Engineer: The target is the hemerythrin HHE cation binding domain-containing protein from Sphingomonas sp. BK069.

Target sequence: MASIHADEHRHMIGLASTIIALARHDACERADEIARLRLQFARLVNSHCAEEGRAIQDAVRAGIVPSDLASSMQRELLAWRADLATCNCEWPSSRLIREPSEFAIRFRKLIEALQSYVAREEAQILTPMGRA

Starting minibinder: MSAREITEAFFKSLKRIKKKAISNPDLSKLFDKAINLGVEVFIELEPYQNEGAYGENTGKPEEISKLFNELAKVFAELVKKA

Co-folded model of the target and the binder:
């Protein structure tokens, strides 16, 4: 049974994959589209994390999810969100166009970390929440 | 100072204090707020970063200024406590 949070994880990863592909192959020609997708990704991450954080806290209060597990994973997610914000700052569109391969390398590593995180979150937190 | 330069300075400062802020529960709550405000600033400023000098556009200068002031207060508290 897929949760809405897991669907949002797929959407975030799909957007990120598109950004990486465009940066690698069409950075100069599609610069405006890349910028729009990066803003869309940032907005989706922010709204997803806020909504999901509320749901996880409710599950902790209900005794469905261990408090220390939720806290540990929320700190890891916060660290990742800070890394995304840093990447957004360090890579304005003008630099991305000039150094697209380096952006793609940096952003891919960030997305790989997200993929690892969401896999663990789905297994350890979201699945128990869905059974309750 | 351009919108780009302000955004860059903010995120460099976030990077500097990240470890301490995340490991302390009181600081991590403030850090989360700083990240959320920084994302809002990034979204509000992105149209201006590609159009030249900040302030030539008719965007939302009062909202941007309010966001920067709120962000500055949160960040000053983070730096003081970290």
């Amino acid at each position: 049974m897929a949760s809405i949070h897991a669907d949002e994880h797929r959407h975030m990863i799909g957007l990120a994959s598109t950004i990486i592909a465009l940066a690698r192959h069409d950075a100069c020609e599609r610069a405006d589209e890349i910028a729009r997708l990066r803003l869309q990704f940032a907005r989706l991450v922010n709204s997803h994390c806020a909504e999901e954080g509320r749901a996880i806290q409710d599950a902790v209060r209900a005794g469905i999810v261990p408090s220390d597990l939720a806290s540990s994973m929320q700190r890891e997610l916060l660290a990742w969100r800070a890394d995304l914000a840093t990447c957004n700052c360090e890579w304005p569109s003008s630099r991305l166009i000039r150094e697209p391969s380096e952006f793609a390398i940096r952003f891919r590593k960030l997305i790989e970390a997200l993929q690892s995180y969401v896999a663990r979150e789905e297994a350890q937190i979201l699945t128990p929440m869905g059974r309750a | 100072m351009s919108a780009r330069e302000i955004t860059e300075a903010f995120f460099k400062s976030l990077k500097r204090i990240k470890k301490k802020a995340i490991s302390n529960p009181d600081l991590s709550k403030l850090f989360d707020k700083a990240i959320n405000l920084g994302v809002e600033v990034f979204i509000e400023l992105e149209p201006y970063q590609n159009e030249g000098a900040y302030g030539e556009n008719t965007g939302k200068p009062e909202e941007i200024s309010k966001l920067f002031n709120e962000l500055a207060k949160v960040f000053a508290e983070l730096v003081k406590k970290a």

Analyst: Every structure and effect on binding described here comes from computation rather than experiment.

Engineer: What does K18->N do, in the binder's first helix?

Analyst: Computed binding goes down. The lysine lies against target A79 and A82 and forms a salt bridge with D83. The variant has no reliable pose, but a short, neutral asparagine probably cannot replace that reach and charge.

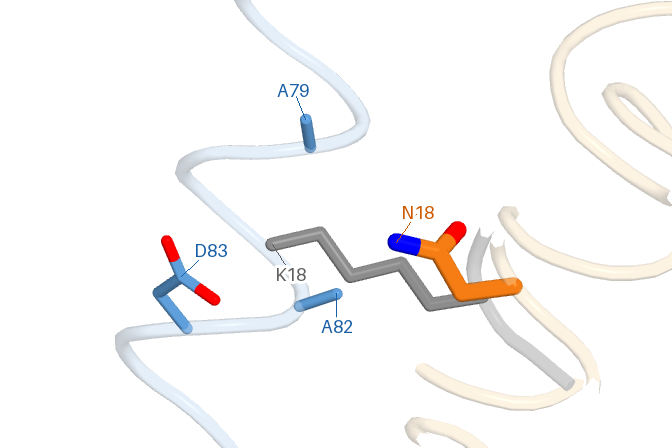
K18->N overlaid on the parent pose, with the old side chain gray, the new one orange, and target A79, A82 and D83 blue. These views use one predicted model apiece and draw its polar contacts as dashes; some don't hold up in repeat predictions, and the text doesn't count them.

Engineer: And E8->T, in the same helix?

Analyst: Computed binding holds steady. Either side chain only grazes target C89, and the parent sequence keeps E8.

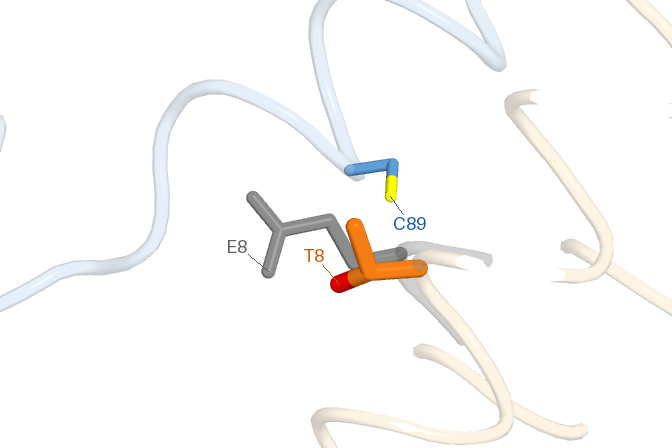
E8->T beside target C89.

Engineer: What about I35->Y, in the second helix?

Analyst: That is predicted to diminish binding. Isoleucine nestles against target R81 and A82. The variant cannot be placed with confidence; the larger ring may not fit there.

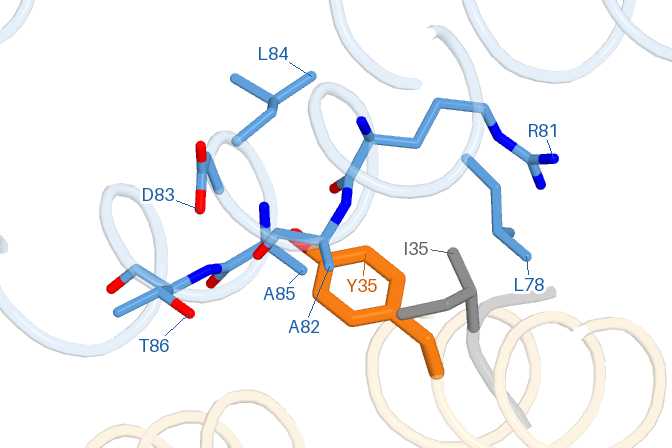
I35->Y overlaid on the parent pose, near target L78, R81, A82 and A85.

Engineer: Back at binder position 18, how does K18->Y fare?

Analyst: Computed binding drops, and the pose is uncertain. Both a small and a large neutral replacement do worse than lysine, which suggests that its salt bridge to target D83 matters.

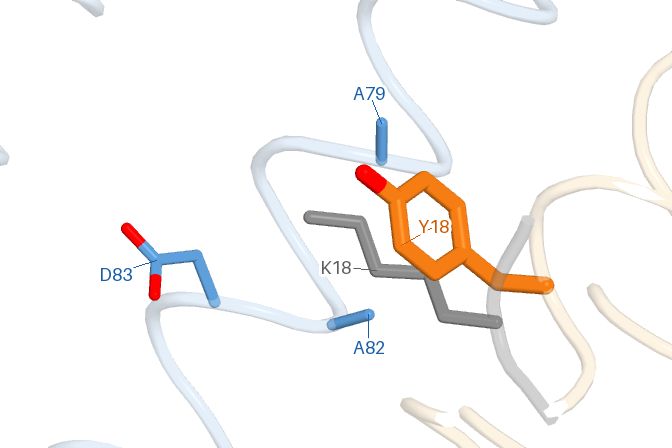
K18->Y with target A79, A82 and D83.

Engineer: What happens with E8->K + K29->E, one in each of those helices?

Analyst: Predicted binding is about the same. Binder K8 rests on target C89, which the glutamate only brushed, while position 29 has no lasting contact either way. Neither change is kept.

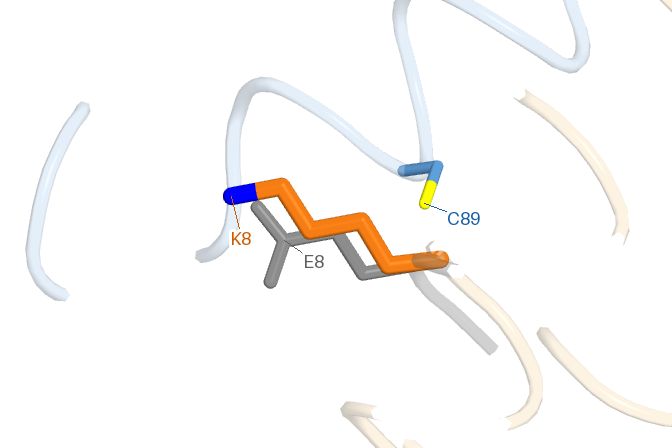
E8->K next to target C89.

Engineer: And P47->E, in the second helix?

Analyst: Computed binding goes up. Proline has no steady partner, whereas glutamate forms a salt bridge with target R43. That added charge pair probably explains the gain, and this variant becomes the parent sequence.

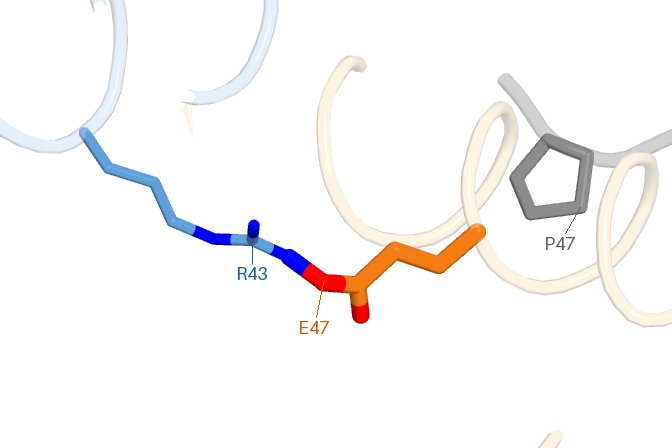
P47->E with target R43.

Engineer: How about F42->Y, in that helix too?

Analyst: It is predicted to boost binding and is carried forward. Tyrosine keeps the ring's contacts with target L39 and N88 and adds A42, so it may fill this patch better. Elsewhere, binder K15 loses its packing against target T86.

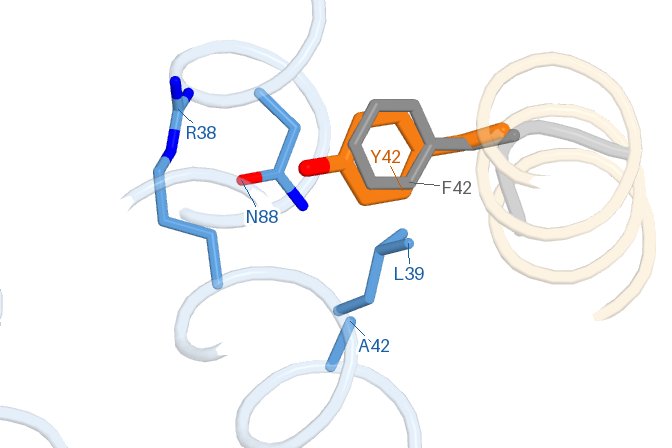
F42->Y among target R38, L39, A42 and N88.

Engineer: What does I22->Y + E46->Y do, in the first and second helices respectively?

Analyst: Computed binding falls sharply. In the parent sequence, I22 sits against target R75, L78 and A79, and E46 against target L39. No dependable pose emerges for the variant. Either ring could crowd the interface, but their effects cannot be separated.

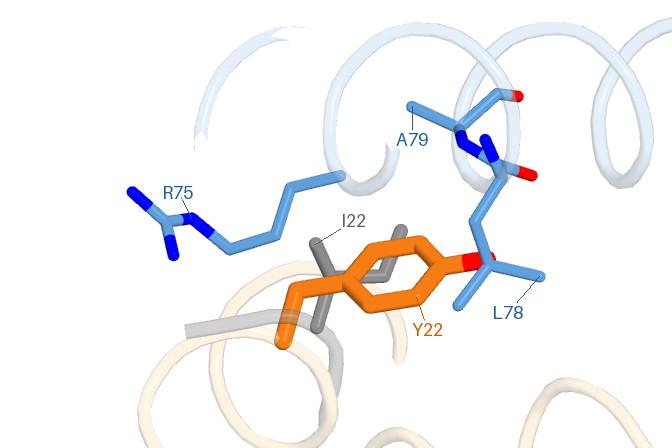
I22->Y overlaid on the parent pose, with target R75, L78 and A79.

Engineer: And N36->T, in the second helix?

Analyst: Computed binding rises, so T36 joins the parent sequence. Threonine preserves asparagine's hydrogen bond to target R81 and adds a backbone hydrogen bond with target N46, plausibly tying the two sides of the site together. Binder K15 regains target T86, while binder Y42 lets go of target A42.

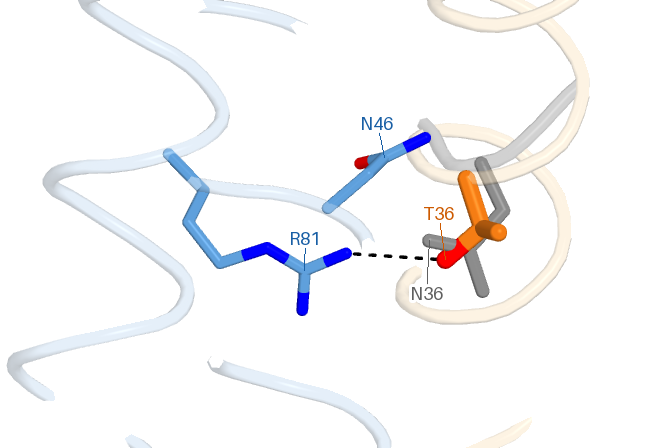
N36->T with target N46 and R81.

Engineer: What about D32->W, one turn earlier?

Analyst: It is predicted to diminish binding greatly. Aspartate touches target L78 and forms a salt bridge with R81. Tryptophan spreads across target C49, Q74, L77, L78 and R81, but the wider contact apparently cannot make up for the lost charge pair or the added bulk.

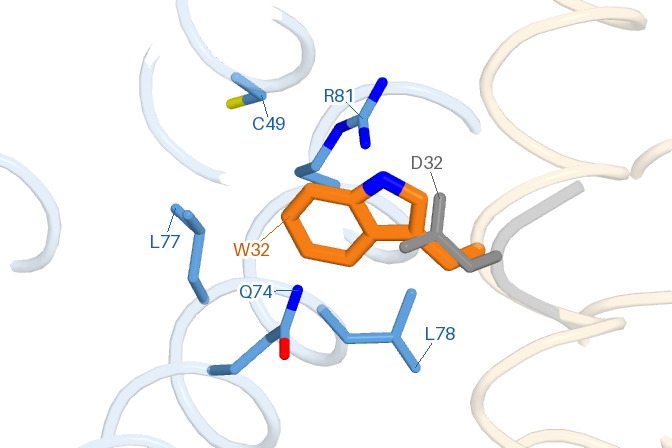
D32->W among target C49, Q74, L77, L78 and R81.

Engineer: How does T7->I + S28->R fare, in the first and second helices?

Analyst: Computed binding goes up, and both changes are kept. Position 7 has no steady target contact before or after. Binder S28 only skims target L78, whereas R28 lies against target R75 despite their shared positive charge. That packing may outweigh the repulsion, but neither change can be credited alone.

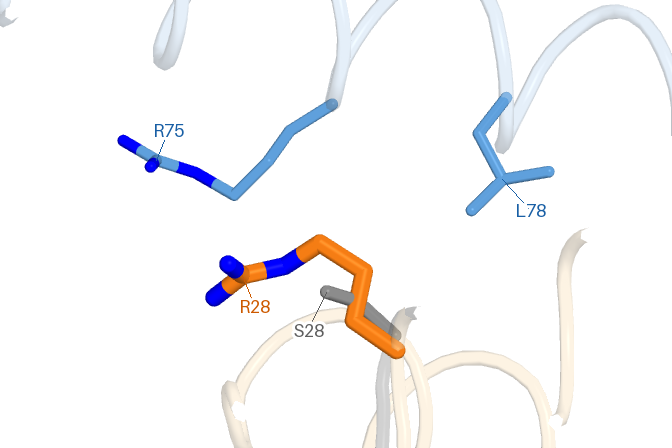
S28->R near target R75 and L78.

Engineer: And F11->V, in the first helix?

Analyst: Computed binding goes down steeply. Phenylalanine covers target A85 and C89; valine touches C89 and E90 but misses A85. Binder K15 also loses target T86. Binder I7 and F10 now reach target C89, and binder R28 reaches target L78, yet these contacts seem a poor substitute for the ring.

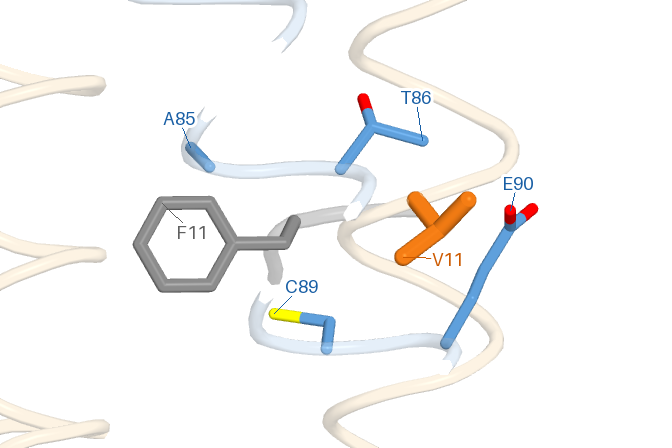
F11->V with target A85, T86, C89 and E90.

Engineer: Returning to the second helix, what does I35->L do?

Analyst: Predicted binding hardly moves, so I35 stays. Leucine meets the same target residues, R81 and A82. Given the tyrosine result, this spot seems to prefer a medium-sized aliphatic side chain.

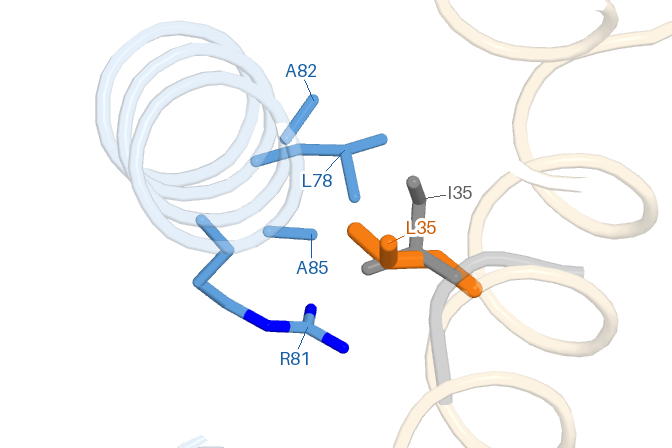
I35->L with target L78, R81, A82 and A85.

Engineer: What about I43->L + N50->V, further along that helix?

Analyst: Together they are predicted to diminish binding severely. Position 43 trades target A42 and R43 for R38, L39 and N88, and position 50, previously free, meets the target's D32. Binder Y42 and E46 lose target L39, and binder E47 loses its salt bridge to target R43. Despite new packing by binder R28, T36 and V39, this suggests an unfavorable shift in the pose, which either change could cause.

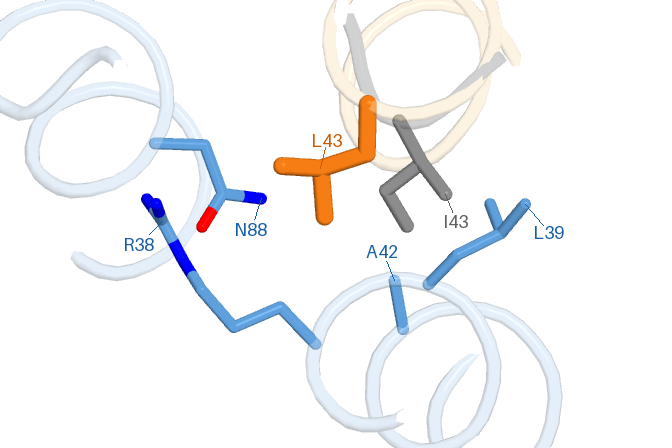
I43->L with the parent binder overlaid on the new pose, near target R38, L39, A42 and N88.

Engineer: And E40->T, also in the second helix?

Analyst: Computed binding stays level. Threonine forms a hydrogen bond with target N46, which glutamate scarcely reaches, but the change is not adopted.

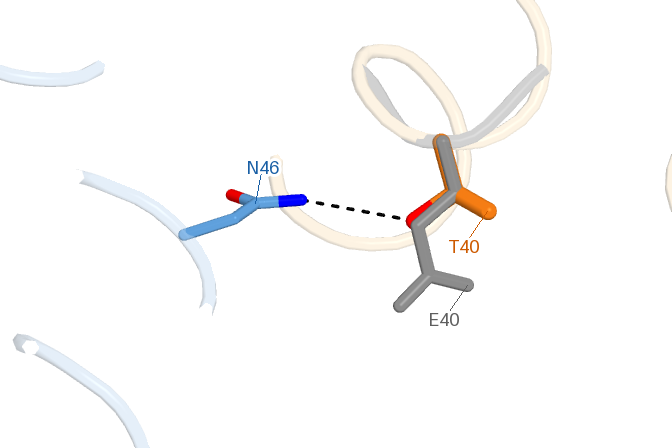
E40->T beside target N46.

Engineer: What does E40->S do?

Analyst: It leaves computed binding essentially unchanged, and E40 stays. Serine also forms a hydrogen bond with target N46. For both hydroxyl side chains, that bond may merely replace one with water.

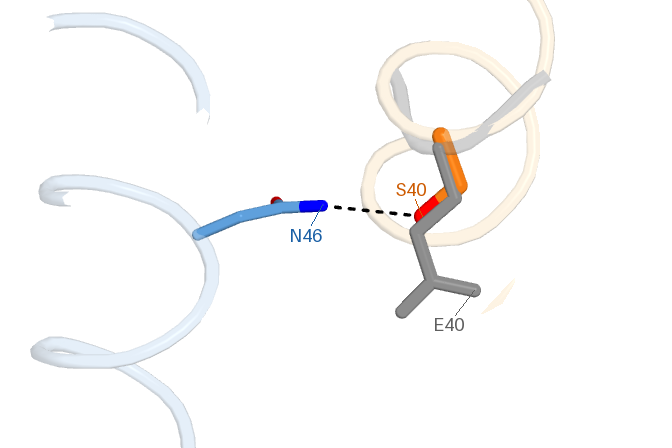
E40->S beside target N46.

Engineer: Which design is best overall?

Analyst: The one carrying T7->I + S28->R + N36->T + F42->Y + P47->E. Its computed binding is far above that of the starting design, and its interface is predicted with confidence.

Final sequence: MSAREIIEAFFKSLKRIKKKAISNPDLRKLFDKAITLGVEVYIELEEYQNEGAYGENTGKPEEISKLFNELAKVFAELVKKA

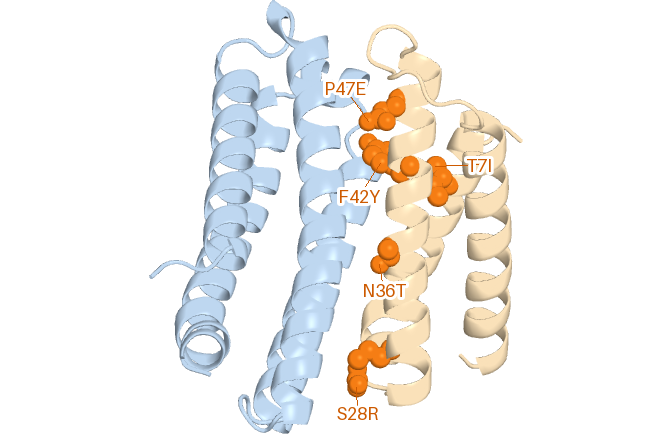
The whole final complex, with the target pale blue, the binder pale orange and side chains that differ from the start as orange spheres.

Engineer: What does this target want from a binder?

Analyst: The predictions favor two helices presenting well-fitted nonpolar side chains. These include an aromatic ring at binder position 11 over target A85 and C89, and isoleucine or leucine at 35 against target R81 and A82. Binder I22 and F31 cover the area around target L78, while tyrosine at 42 lies on target L39 and N88, alongside packing from binder V39, I43 and E46.

Around that surface, they favor complementary charges: binder K15 and K18 opposite target E90 and D83, and binder D32 and E47 opposite target R81 and R43. Threonine at 36 supplies hydrogen bonds to target N46 and R81. Binder I7 and R28 are supported only as a pair.

They argue against neutral replacements for binder K18 or D32, shrinking F11, or placing a bulky ring at 35, and against the combinations I22->Y + E46->Y and I43->L + N50->V. Extra contact alone, as at binder positions 8 and 40, need not raise computed binding.